Mutating a minibinder against a phage tail protein

The target is a phage tail protein from Enterobacteriaceae: MGEAAKRGVGTGENQIPDMASFSGVRDYYGKQLLPGGLILQWLTIPSSAAAKAVTLNNGNYQLSGYKWPQSFGVLFAVFATKVSGSTNEAYAISVNRHSTDVIVTWNARKADDVHILGIGKL

The starting binder is: QERLTLEEVLLELYQAALEAREAGSAGSEEAYRRFAELVVELLRLLAEEYSGEDVSEFEEQREQDIEAKAEAFRDIFDEVEEEERNQ

All structures and binding effects here are model predictions, and experiments might show otherwise.

1. Binder L46 rests on target Y28 and W42, and binder K69 on target F79. What does L46K/K69E do? Prediction: a large loss, so the starting binder remains the working design. The mutant has no reliable placement on the target. Burying lysine's charge against aromatic rings is probably costly, though K69E may also contribute.

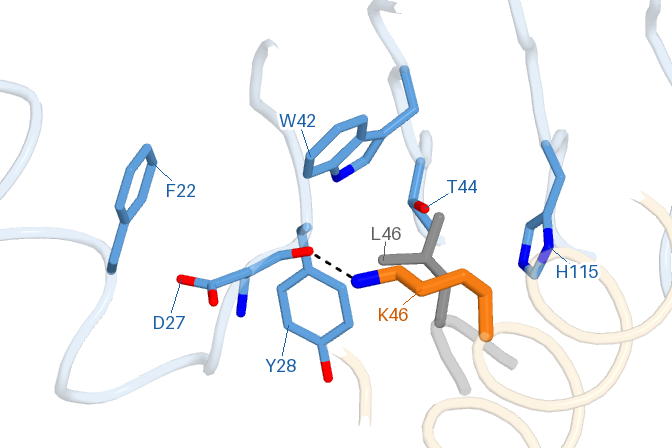
L46K near target Y28 and W42, with the old side chain gray, the new one orange and target residues blue. The close-ups each come from a single predicted structure, whose polar contacts are dashed; the discussion ignores those that don't recur across predictions.

2. How does L10M/A17K fare, given that binder L10 contacts target P17, M19, Q32 and W42, and binder A17 meets target P35? Prediction: the modelled interaction gets much weaker, and the pair is dropped. No dependable binding mode emerges. A long, charged lysine may not fit where alanine lies against the proline ring.

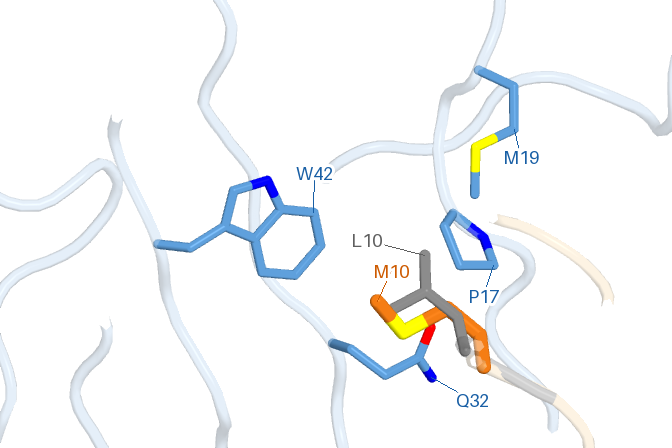
L10M laid onto the earlier pose, beside target P17, M19, Q32 and W42.

3. Binder A17 touches target P35, while binder E49 has no regular partner. What follows from A17P/E49M? Prediction: a large loss, leaving the working design unchanged. The binder's position is again uncertain. Proline lacks the backbone NH that a helix needs, so it plausibly distorts helix 1.

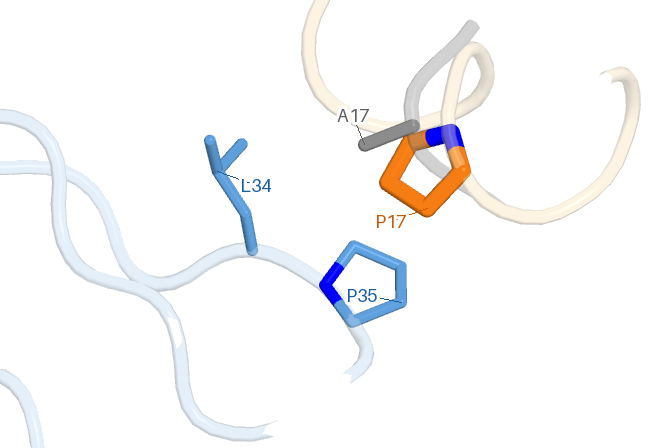
A17P laid onto the earlier pose, beside target L34 and P35.

4. In helix 2, binder L43 lies against target H115 and L117; binder E60 makes no lasting contact. What is the effect of L43Q/E60D? Prediction: a gain, and this becomes the working design. Q43 only grazes target F79, T81 and L117, D60 stays unengaged, and binder Y50 adds a hydrogen bond to the backbone of target D27. A polar amide may suit the edge of this hydrophobic patch, but the contacts offer no clear explanation.

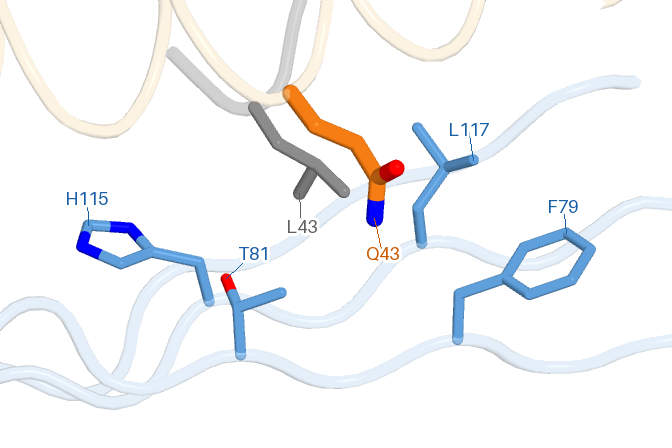
L43Q with target F79, T81, H115 and L117.

5. Binder L6 now just brushes target R26, and binder E79 leans on target F76. How does L6F/E79I compare? Prediction: the pair is expected to enhance affinity and is kept. F6 reaches target W42, while I79 retains the contact with target F76. Both put nonpolar surface against an aromatic ring, so either could be responsible.

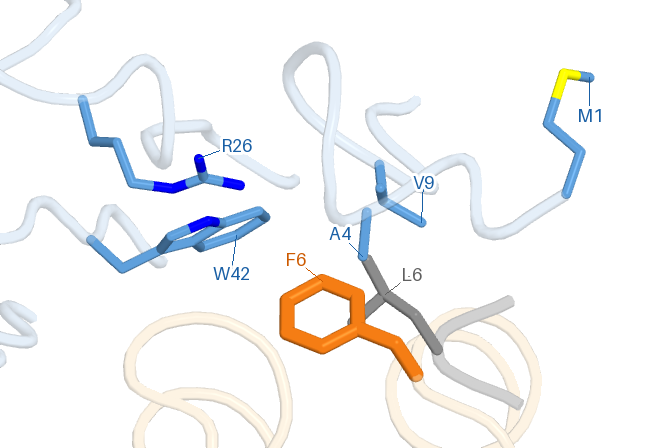
L6F with target V9, R26 and W42.

6. Binder Y14 covers target L33, L34 and P35, binder F73 meets target F79 and I119, and binder I76 meets target L38 and F76. What happens with Y14R/F73Y/I76R? Prediction: a large loss, and none is retained. The model cannot place the binder with confidence. Two charges and a hydroxyl probably sit poorly on these nonpolar surfaces.

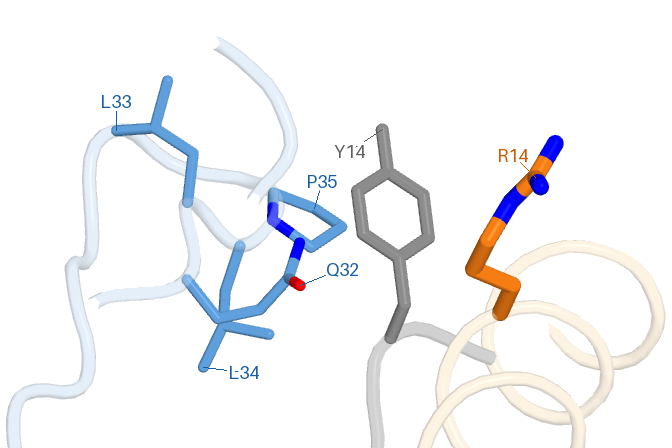
Y14R laid onto the earlier pose, beside target Q32, L33, L34 and P35.

7. What does F35L/L42S do, when binder F35 spans target L34 and I119 and binder L42 touches target L117? Prediction: affinity is expected to fall sharply, so the working design stands. Neither new residue holds a contact, and the binder shifts. The smaller side chains seem unable to reach the target's hydrophobic strands.

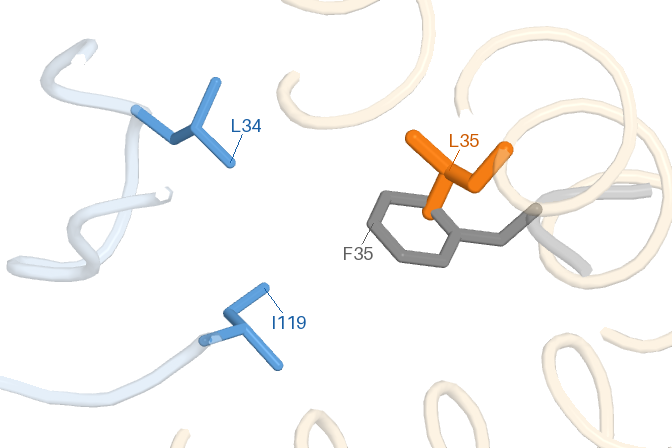
F35L with target L34 and I119.

8. Binder V39 touches target L117, binder L46 sits on target W42 and H115, and binder D75 has no consistent partner. What comes of V39M/L46M/D75R? Prediction: the modelled interaction gets stronger, and all three carry forward. M39 adds target L40 and F79, M46 adds target L117, and R75 remains unengaged. Flexible, nonpolar methionines probably fill the space over the strands more fully, though no mutation is tested alone.

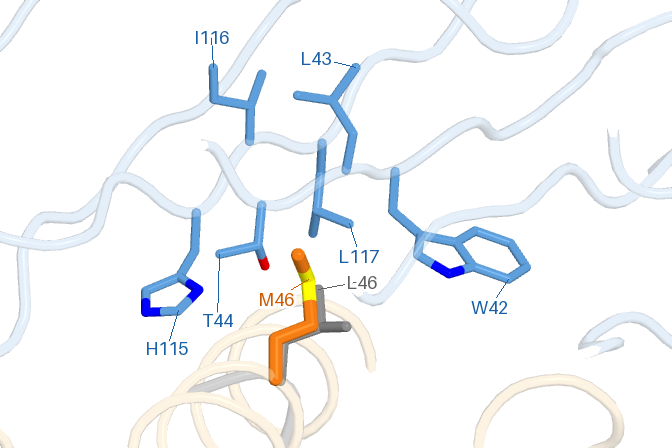
L46M with target W42, H115 and L117.

9. Binder F6 contacts target R7 and W42, and binder L10 contacts target G8, V9, Q32 and W42. How does exchanging their side chains, F6L/L10F, turn out? Prediction: a large loss, and the exchange is discarded. L6 loses its contacts, while F10 lies on target M19, L40 and W42. A ring at position 10 apparently cannot substitute for the earlier arrangement.

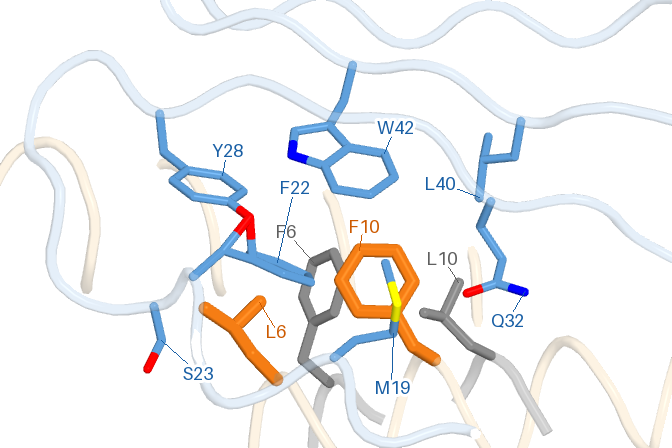
F6L/L10F with target M19, Q32, L40 and W42.

10. With binder A17 against target P35 and binder K69 against target F79, what does A17M/K69N bring? Prediction: the pair is expected to reduce affinity greatly and is set aside. M17 spreads over target L34, P35 and L38, but N69 scarcely reaches target F79. Position 17 may have little room, or lysine's long hydrocarbon stem may be missed; both ideas fit the earlier rounds.

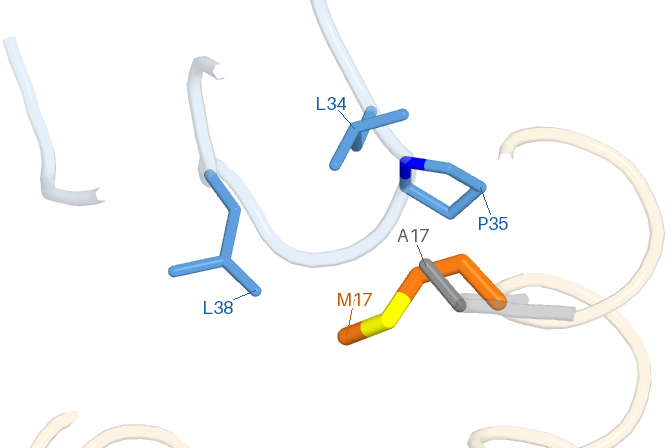
A17M with target L34, P35 and L38, the old binder laid onto the new pose.

11. Binder L10 touches target G8, V9, Q32 and W42, while binder L13 grazes target L34 and L40. What is the result of L10V/L13F? Prediction: a much weaker modelled interaction, so neither is adopted. V10 keeps only target Q32, F13 finds no stable partner, and the binder moves, taking its F35 off target L34 and I119. Since methionine and phenylalanine at position 10 also accompanied large losses, leucine's shape may matter.

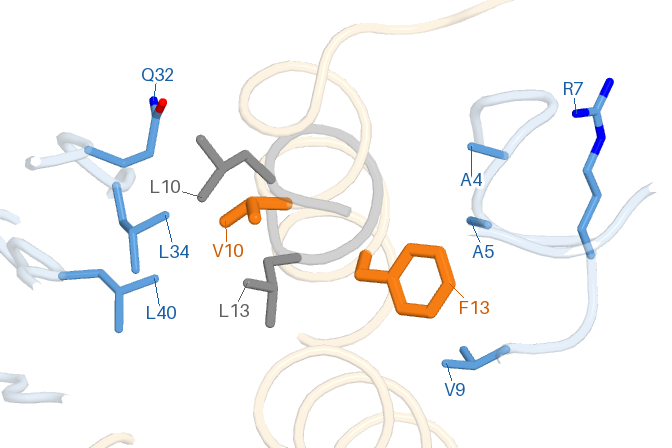
L10V/L13F with target Q32, L34 and L40, the old binder laid onto the new pose.

12. Binder S51 hydrogen-bonds to target D113 and H115, and binder E84 lightly touches target G36. How does S51L/E84T fare? Prediction: a large loss, and the working design stays. L51 rests on target Y28 and T44, T84 is disengaged, and the binder shifts. Leucine cannot replace serine's hydrogen bonds, which probably help position the end of helix 2.

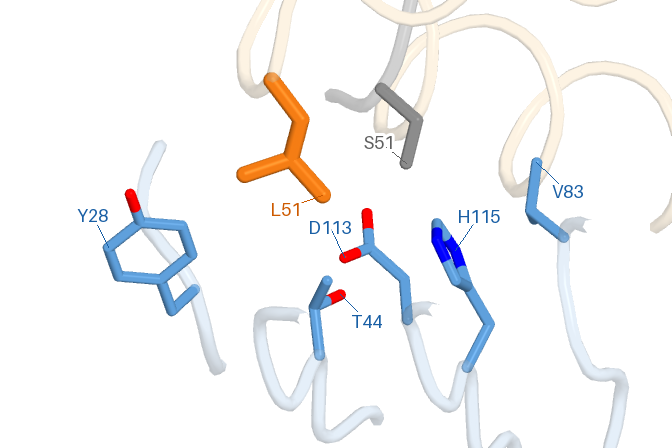
S51L with target Y28, T44, D113 and H115.

13. Binder M39 lies among target L40, F79 and L117, and binder E57 skims target T87. What about M39F/E57N? Prediction: affinity is essentially unchanged, and the pair is not taken up. F39 has the same partners as methionine, and N57 has none that persist. This site seems to accept either large hydrophobic side chain.

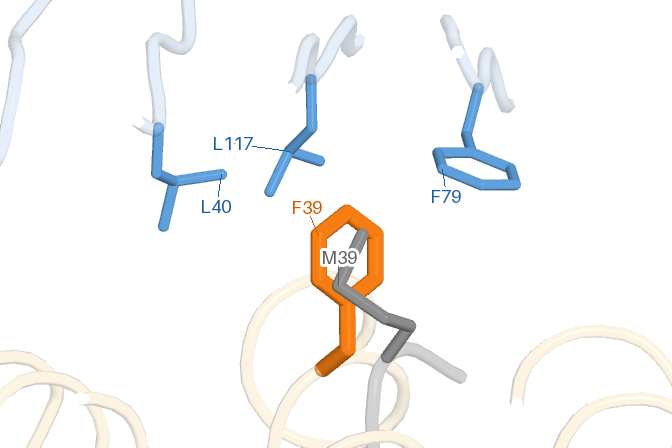
M39F with target L40, F79 and L117.

14. What follows from F35M/A47Y, where binder F35 contacts target L34 and I119 and binder A47 only brushes target V83 and H115? Prediction: a loss, so both are dropped. Y47 settles on target V83 and H115, but binder E53 leaves that valine, and M35, like leucine before it, holds no contact. Losing the ring at 35 or adding bulk at 47 could explain the result.

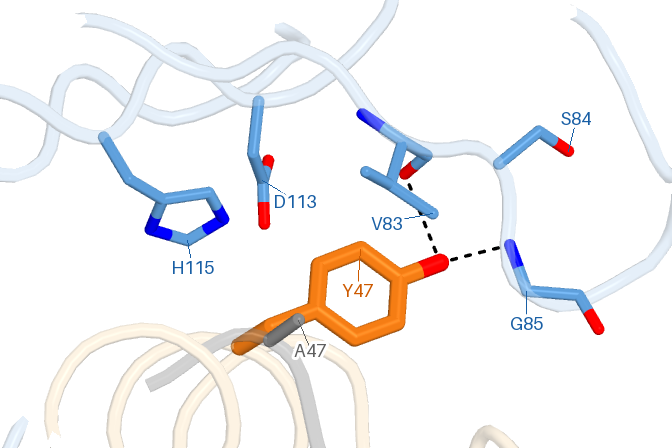
A47Y with target V83, D113 and H115.

15. Binder A47 lies at the fringe of target V83 and H115, and binder loop residue E53 rests on target V83. What does A47F/E53K do? Prediction: the modelled interaction weakens greatly, and the working design is unchanged. F47 contacts target V83 and H115, K53 just reaches target G85, and binder S51 loses its hydrogen bonds. A ring at 47 may crowd its neighbours, although the charge reversal could matter too.

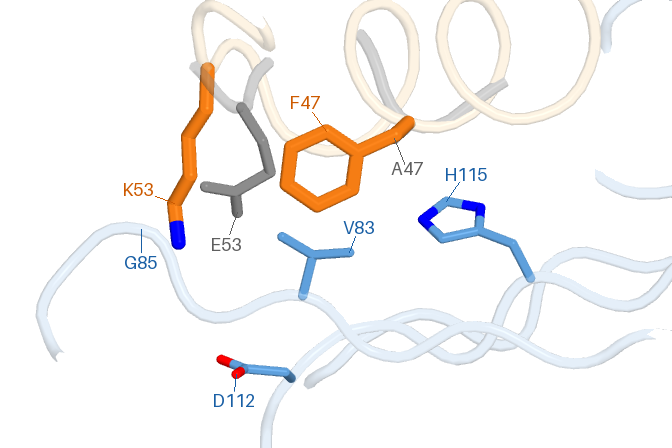
A47F/E53K with target V83, G85 and H115, the old binder laid onto the new pose.

16. Binder L42 touches target L117, and binder Y50 contacts target D27, T44, D113 and H115. How does L42I/Y50F compare? Prediction: a gain, giving a new working design. I42 keeps target L117, while F50 lies on target Y28 and W42 and makes a backbone hydrogen bond to target R26. Binder E53 also gains a hydrogen bond to target H115. Without its hydroxyl, the ring may suit this aromatic site better, though L42I could share the credit.

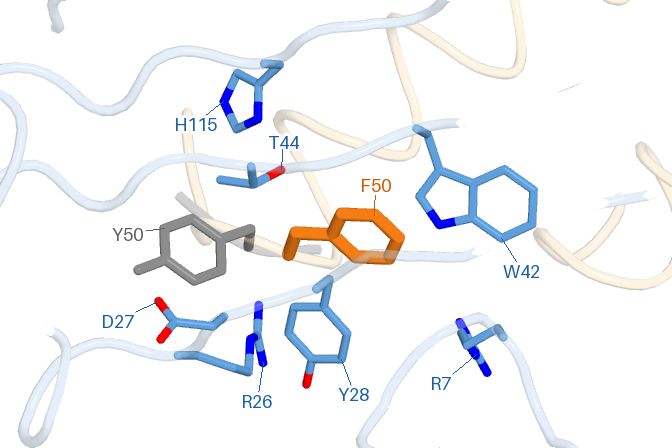
Y50F with target R26, Y28, W42 and H115.

17. Binder E7 currently has no lasting contact, and binder V80 meets target L38. What is the effect of E7D/V80I? Prediction: the pair is expected to reduce affinity and is not kept. D7 touches target F22 and hydrogen-bonds to the backbone of target G24, while I80 still meets target L38. These contacts do not explain the loss, though aspartate's low helix propensity might contribute.

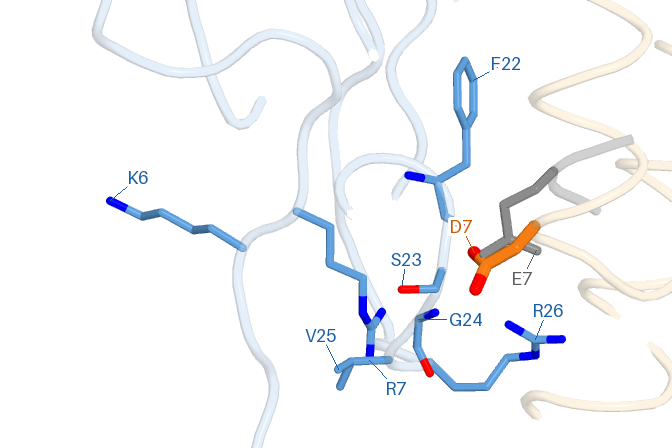
E7D with target F22 and G24.

18. Binder F50 sits on target Y28 and W42, with a backbone hydrogen bond to target R26, and binder I79 touches target F76. What comes of F50Q/I79R? Prediction: a large loss, so the working design is retained. Q50 contacts target Y28, T44, D113 and H115 but leaves W42, and R79 stays on target F76. Binder Q43 and S51 lose hydrogen bonds to target T81 and D113, respectively. Both mutations put polar groups by aromatic rings, a likely poorer match.

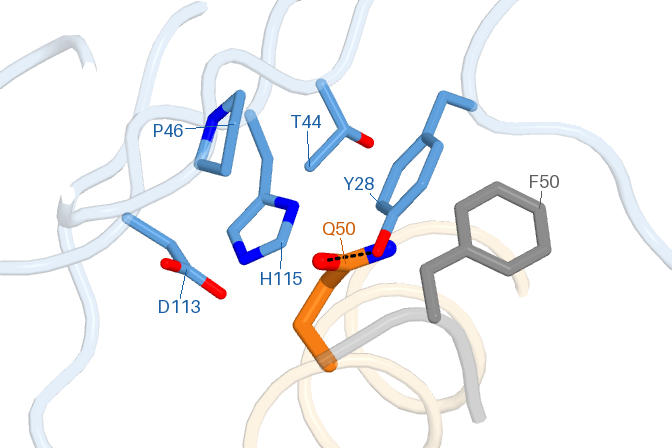
F50Q with target Y28, T44, D113 and H115, the old binder laid onto the new pose.

The best design comes from round 16 and carries L6F/V39M/L42I/L43Q/L46M/Y50F/E60D/D75R/E79I. It shows a large predicted gain over the start, with a confidently modelled interface.

Its sequence is: QERLTFEEVLLELYQAALEAREAGSAGSEEAYRRFAELMVEIQRLMAEEFSGEDVSEFEDQREQDIEAKAEAFRRIFDIVEEEERNQ

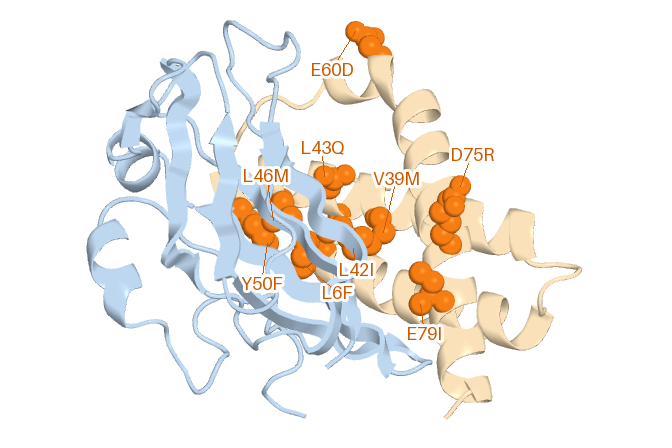
The final complex, with the target pale blue, the binder pale orange and side chains that differ from the start as orange spheres.

The predictions favor broad hydrophobic coverage of this target's strands, with the caveat that every round changed several residues together. Binder F6, L10, M46 and F50 surround target W42. Position 39 suits methionine or phenylalanine against target L40, F79 and L117, and position 42 suits leucine or isoleucine. Binder F35 bridges target L34 and I119, while binder Y14 and a small A17 meet target P35. From helix 3, binder K69 and F73 cover target F79, and binder I76 and I79 cover target F76.

At the rim, the models favor polar side chains: binder Q43 hydrogen-bonds to target T81, binder S51 to target D113 and H115, and binder E53 to target H115. They argue against new charges on the hydrophobic face, proline within helix 1, bulk at binder positions 17 and 47, and replacing binder L10, F35 or S51. Extra contacts alone do not ensure a predicted gain.